Q: The target is a PepSY domain-containing protein from Alphaproteobacteria: MRKFALIALMAFATPALAEDVTMDSILGTTMQEVQASLTAMGYEVRKAEMEDGMIEVYFVRDGKMGEVYVNPQTGVVTKLELKS

The starting antibody Fv, with its heavy chain (HC) and light chain (LC) each numbered sequentially, is: VH: EVKLHQSGAELVNPGASVKISCKAPGYNFTYTYIEWVKQRPGHGLEWIGEINTEDGETNYNEKFKDKATFTADTSSNTAYMQLSSLTSDDSAVYYCAKSIYRYWGQGTTVTVSS VL: DIELTQSPSSMYASLGERVTITCKASQDIVNFLNWFQQKPGKSPKTLIYHASNLADGVPSRFSGSGSGQDYSLIISSLEFEDMGIYYCLQKYSIPYTFGGGTKLELK

The two are predicted to dock like this:
């Protein structure tokens, strides 16, 4: 049966599923965790840094920039901006 | 409000070096980028480069890679730029800035005597 | 390197006029564009970041728009305190580059 070879190739060849970050998202409490969460959602991280005690990340997806602020105590998004 | 404080004006001889400091409050110095900018009268603004205060990694504008050297000292919340082998073309006002340039230092005037 | 071309290089305007300053990038910079105001003897002051975000403490008569390669700074009603030089900056790709500036003078 050749179905396993085709299924295996299709399963490994599927594109990453895009998720949307929202004000309800929990992304993590460290710079590394937040960046990994955004990457897993399909965002390209451009810079990450601490700003006024929050984790701030700039990113791009589908030619549109965004930024997010995350509280390092809770991992919760506190500010989100997505360009249209 | 975050303020970046730079060291005072420098008058230096050709061929010498100068080290400019840029101090930020500690909560805005860790895990950030400090940007350095040159301004000559009538020449606008030029990006010199940046330093990541977390790991000390630097990005230099290729134009300045043999002129400028960045360091950062987290114990004093101070970034430094050293300019070497000074010539009259290095006479300028030098700024530090943070991140998206939301915060600027007051500038440091360097005058290279002829 | 990404070249930013500002227009005009200088201009005169009257109090209360709407002023538009443009910045054209040599490639798509994905809204990674900032606007600054500089007065003589002072450090630059950030007005707009990421193409359209008004910086804290900046009067609401300032706004930014644009995308891709074409960006604008708008002053809805010019005030005498708005005289100075305006610069754009792209922070999309190293080396980061500034526009050549626009000098704004009272007519």

A: All structures and binding effects here are computed rather than measured, and may be mistaken.

Q: Tell me if HC T32R with LC F32I and Y92Q compromises binding.

A: Yes, predicted binding is badly compromised. In the starting design, HC T32 hydrogen-bonds to target E49, LC F32 rests against target R46, V60 and M65, and LC Y92 also lies on R46. The mutant has no reliable placement on the target. Losing both aromatic rings may strip that patch of its cover, though the arginine could also be responsible.

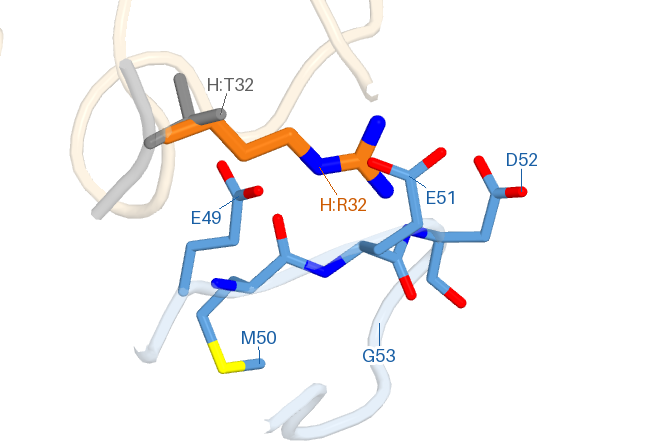
HC T32R overlaid on the earlier pose near target E49, M50 and E51, with the old side chain gray, the new one orange and target residues blue. In every panel, a dashed line is a polar contact in that particular model; the text counts only contacts that most of the models share.

Q: Do HC N28I, Y33F, S99G and I100L together reduce binding to the target?

A: Yes, the prediction falls sharply, and the starting design remains the running best. HC Y33 and I100 originally sit against target K47 and Y58, while HC N28 and S99 only graze acidic residues. With no dependable pose for the mutant, the contacts cannot say which edit matters.

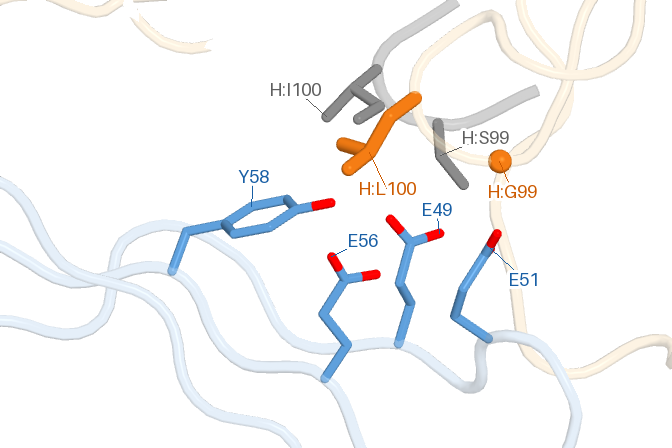
HC I100L and S99G overlaid on the earlier pose beside target E49, E51, E56 and Y58.

Q: Is combining HC Y31N and S99G with LC N53D and Y92W harmful or helpful?

A: Helpful, by the predictions, so this becomes the running best. HC N31 keeps the backbone hydrogen bond to target M50 and also touches target M31. LC W92 keeps its hold on target R46, and its larger ring reaches V60. LC D53 trades hydrogen bonds to target E81 and K83 for a salt bridge with K83, although it sits near the like charges of E67 and E81. HC G99 makes little contact. No edit can take sole credit.

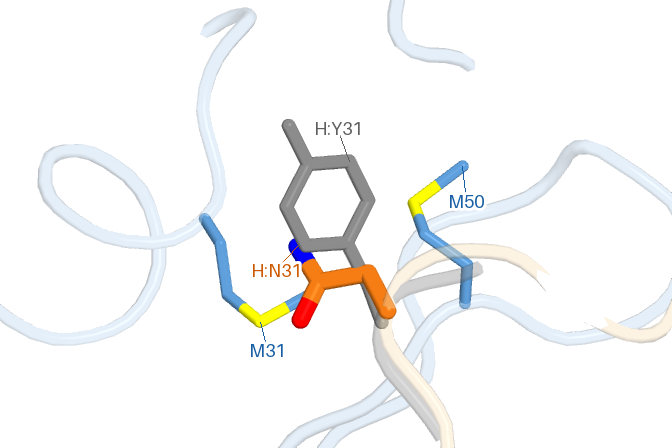
HC Y31N beside target M31 and M50.

Q: What are HC Y33N and I100A plus LC S52D and D53N likely to do to binding?

A: Likely diminish it greatly. In the running best, HC Y33 lies along target K47 and E49, HC I100 meets target Y58, and LC S52 and D53 both engage target K83. The mutant finds no convincing pose. Removing the tyrosine ring is one plausible cause.

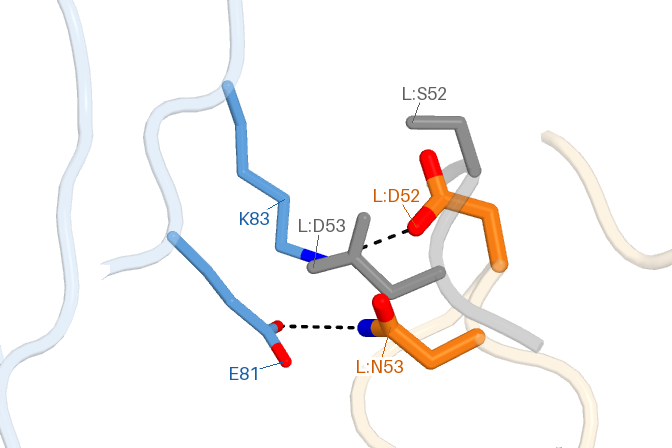
LC D53N and S52D near target E81 and K83.

Q: For the HC R102L mutant, indicate the direction of any change in binding.

A: Steeply downward in the prediction. HC R102, in CDR-H3, forms salt bridges with target E51, E56 and E67 and hydrogen-bonds to Y69. Leucine holds no lasting contact. As the only edit, it suggests that this acidic patch needs a long, positively charged partner.

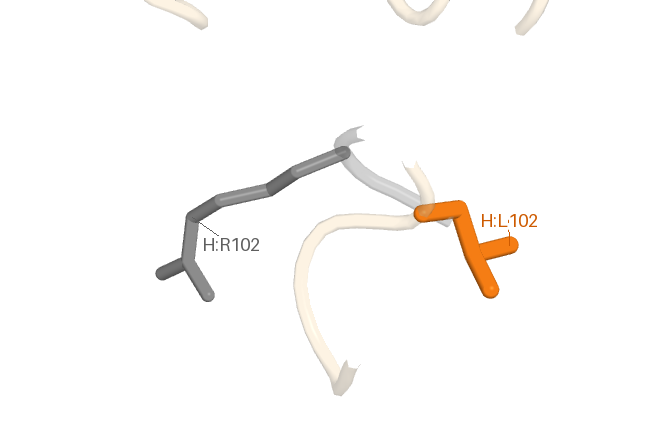
HC R102L with the old binder overlaid on the new pose, where no target residue is near enough to draw.

Q: Can HC N28G, I100S and Y101F with LC D53S be regarded as beneficial for engaging the target?

A: No, the set is predicted to be about neutral and is not kept. HC S100 still meets target Y58, hinting that bulk is unnecessary there. LC S53 replaces the salt bridge to target K83 with hydrogen bonds to E81 and K83. HC G28 loses a glancing touch on target D52, and HC 101 stays out of contact. HC R102 gives up its salt bridge to target E51 but gains a hydrogen bond to Y58, so gains and losses may cancel.

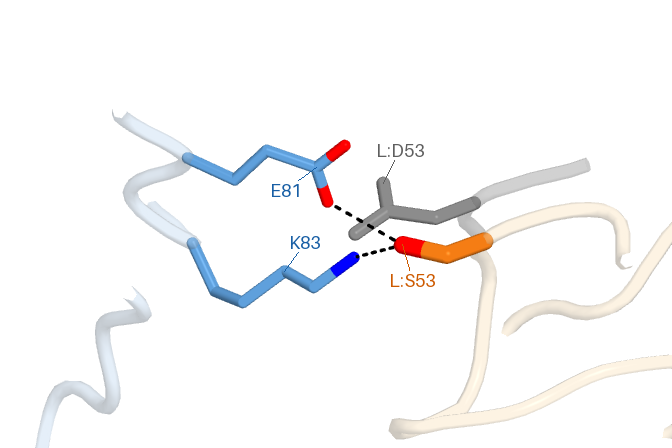
LC D53S beside target E81 and K83.

Q: Tell me if HC N31L and E50Y with LC F32Y and W92D compromise binding.

A: They do, severely, in the prediction, and no credible pose remains. The edits remove the HC E50 salt bridge to target K47 and the LC W92 ring over target R46 and V60. They also alter HC N31, next to target M50, and add a hydroxyl to LC F32 in its largely nonpolar site. Any of these could contribute.

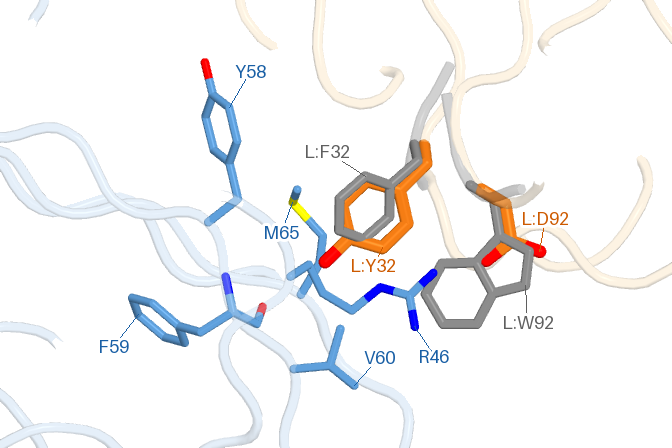
LC F32Y and W92D overlaid on the earlier pose near target R46, Y58, V60 and M65.

Q: Do HC T32S and G99L with LC H50F reduce binding?

A: Yes, modelled binding drops heavily, leaving the pose uncertain. LC H50 lies against target Y58 and M65 and hydrogen-bonds to E67, which a phenylalanine side chain cannot do. Leucine at HC 99 may crowd the space near target E49, while serine at HC 32 could in principle keep threonine's hydrogen bond to that residue.

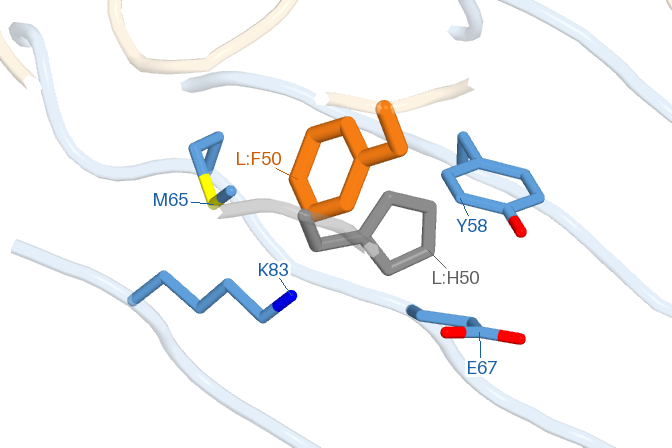
LC H50F among target Y58, M65, E67 and K83.

Q: Is LC S52D alone harmful or helpful?

A: Helpful, according to the prediction, and it joins the running best. In CDR-L2, a hydrogen bond to target K83 becomes a salt bridge, so LC D52 and D53 both face that lysine. The charge pairing probably outweighs a lost contact between LC V30 and target G63. The earlier setback that included this edit therefore seems to depend on its companions.

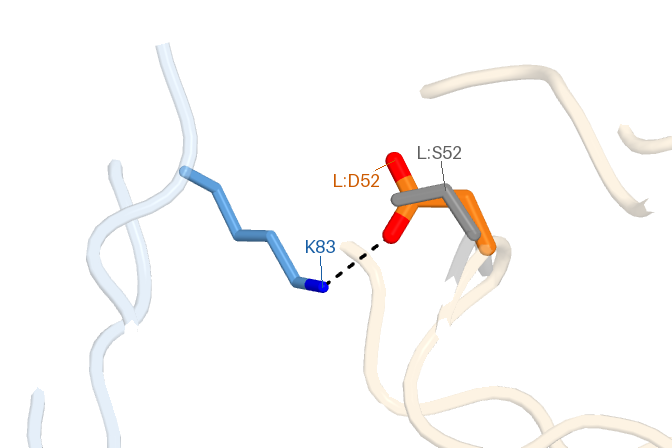
LC S52D beside target K83.

Q: What are HC E50V and Y103K plus LC D52Y likely to do to binding?

A: Likely weaken it a great deal; the mutant has no trustworthy pose. HC E50 and LC D52 pair with target K47 and K83, and neither replacement carries their negative charge. HC Y103, which hydrogen-bonds to target D52, goes too. Lost charge pairing is a reasonable but unisolated explanation.

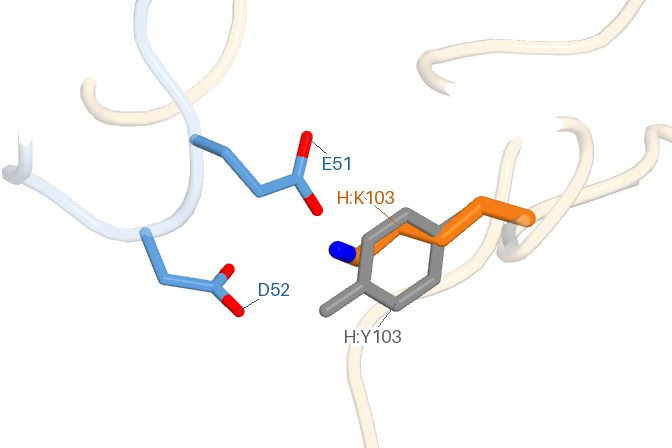
HC Y103K overlaid on the earlier pose near target E51 and D52.

Q: For HC N31L with LC F32W and D52Y, which way does binding move?

A: Far downward, as computed, with no settled pose. Tryptophan may be too large for the spot LC F32 fills among target R46, Y58, V60 and M65. But the mutant also gives up the LC D52 salt bridge and changes HC N31 beside target M50, and both those edits appear in earlier setbacks.

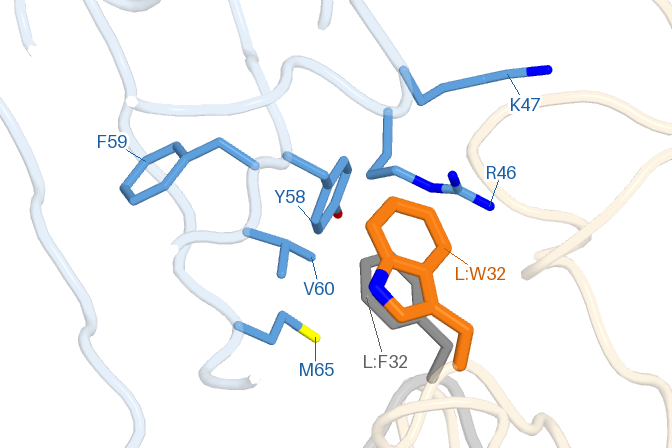
LC F32W near target R46, Y58, V60 and M65.

Q: Can HC T32V with LC D53S, A55M and W92Y be regarded as beneficial?

A: No, the set is predicted to be strongly detrimental. None of the new residues holds a steady contact. HC 32 loses target E49, LC 53 loses K83, and LC 92 loses R46 and V60, while LC 55 has no contact to lose. LC F32 also slips off target Y58. Since LC D53S is tolerated in an earlier mutant and tyrosine is the starting residue at LC 92, the combination may be the problem.

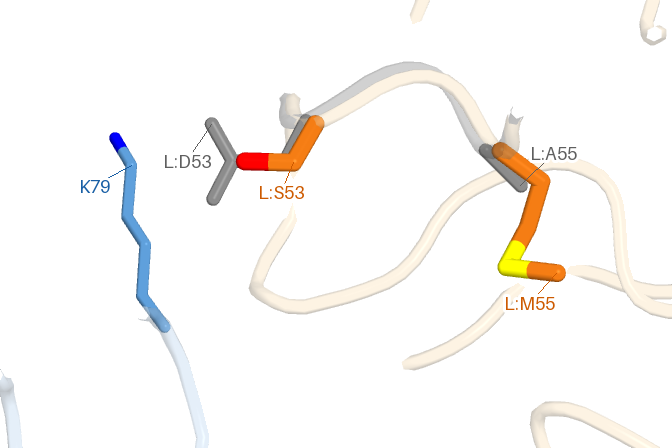
LC D53S and A55M near target K79, with the old binder overlaid on the new pose.

Q: Tell me if HC T32V, D55S and I100A compromise binding.

A: They don't; they strengthen predicted binding and are carried forward. HC V32 exchanges the hydrogen bond to target E49 for nonpolar contact with M50, which HC N31 no longer leans on. HC A100 still reaches target Y58, and HC 55 is out of contact either way. Valine against methionine is a sensible match, but the same edit appears in the previous mutant, so context evidently matters.

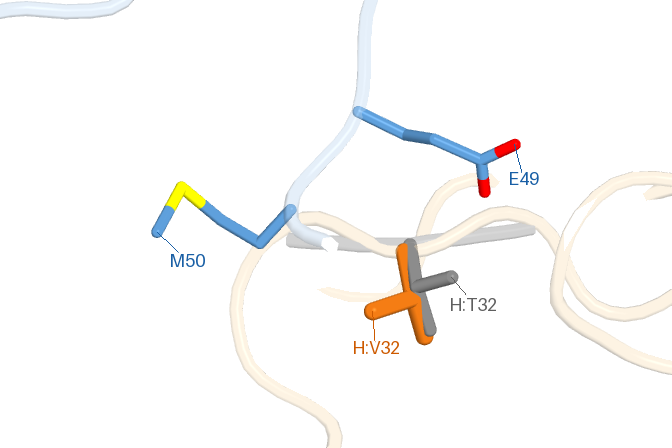
HC T32V beside target E49 and M50.

Q: Does LC V30F reduce binding to the target?

A: Yes, predicted binding falls, and valine stays. LC V30, in CDR-L1, nestles against target V60 and G63, whereas phenylalanine touches only G63. The ring seems too bulky to settle where the compact side chain fits.

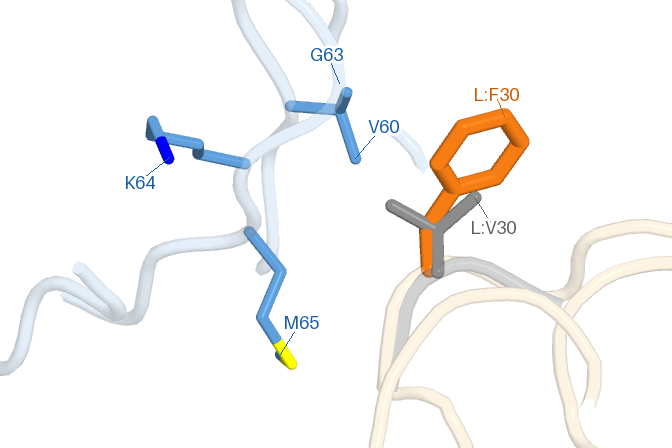
LC V30F near target V60, G63, K64 and M65.

Q: Is HC Y101F with LC N31S, A55M and I94F harmful or helpful?

A: Helpful, the predictions say, making this the running best. LC S31 only brushes target M65 and K83, where asparagine sits against M65. The other edited positions have no steady target contact before or after, and HC Y103 loses a hydrogen bond to target E51. The contacts do not explain the gain.

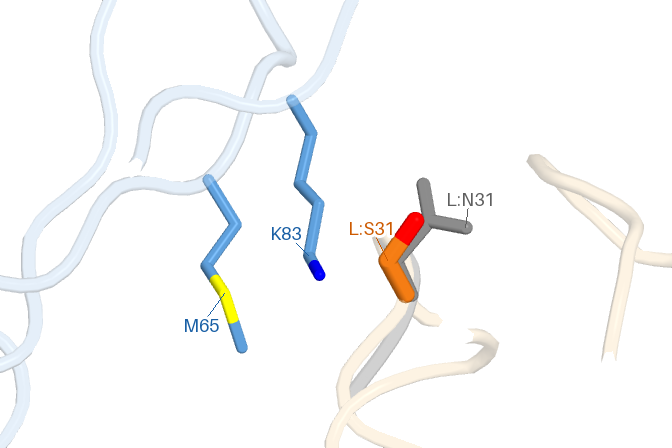
LC N31S near target M65 and K83.

Q: What are HC Y27W, G99V and A100L plus LC D52A likely to do to binding?

A: Likely diminish it, so they are not kept. HC W27 and V99 now press on target E51, and HC L100 reaches target K47 as well as Y58. However, salt bridges disappear between HC K98 and target E51, HC E35 and target K47, and LC 52 and target K83. The added nonpolar bulk may displace charged partners that suit this surface better.

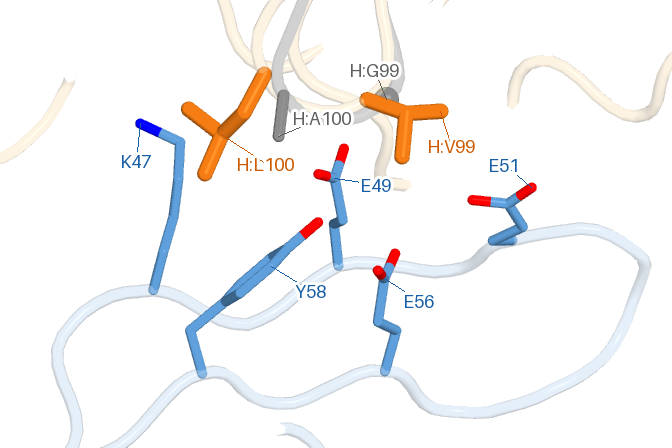
HC G99V and A100L near target K47, E49, E51, E56 and Y58.

Q: Which design is best overall?

A: The one carrying HC Y31N, T32V, D55S, S99G, I100A and Y101F with LC N31S, S52D, N53D, A55M, Y92W and I94F. It is predicted to bind far better than the start, with a confidently modelled interface: VH: EVKLHQSGAELVNPGASVKISCKAPGYNFTNVYIEWVKQRPGHGLEWIGEINTESGETNYNEKFKDKATFTADTSSNTAYMQLSSLTSDDSAVYYCAKGAFRYWGQGTTVTVSS VL: DIELTQSPSSMYASLGERVTITCKASQDIVSFLNWFQQKPGKSPKTLIYHADDLMDGVPSRFSGSGSGQDYSLIISSLEFEDMGIYYCLQKWSFPYTFGGGTKLELK

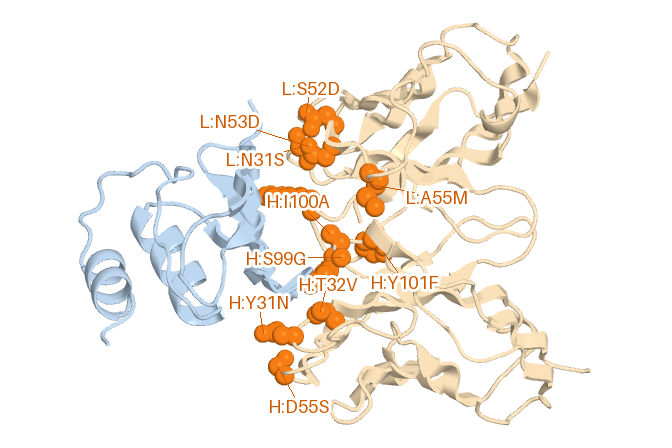
The whole final complex, with the target pale blue, the binder pale orange and side chains that differ from the start as orange spheres.

Q: What does this target want from a binder?

A: The predictions favor matched charges around a snug nonpolar patch. HC K98 and R102 supply positive charge for target E51 and E56. HC E35 and E50 supply negative charge for target K47, as LC D52 and D53 do for K83. Single edits support HC R102 and LC D52 most directly.

Rings at LC F32, H50 and W92 cover target R46, Y58, V60 and M65, and HC Y33 lies along target K47 and E49. Compact side chains are favored at LC 30, against target V60, and at HC 32, against target M50, where HC N31 adds a backbone hydrogen bond. Small residues suit HC 99 and 100.

The predictions argue against replacing HC R102 with a nonpolar residue or putting a bulky ring at LC 30. Less certainly, because the edits come in groups, they disfavor removing the acids facing target K47 and K83, swapping out the rings at LC 32, LC 50 or HC 33, and crowding HC 99 and 100.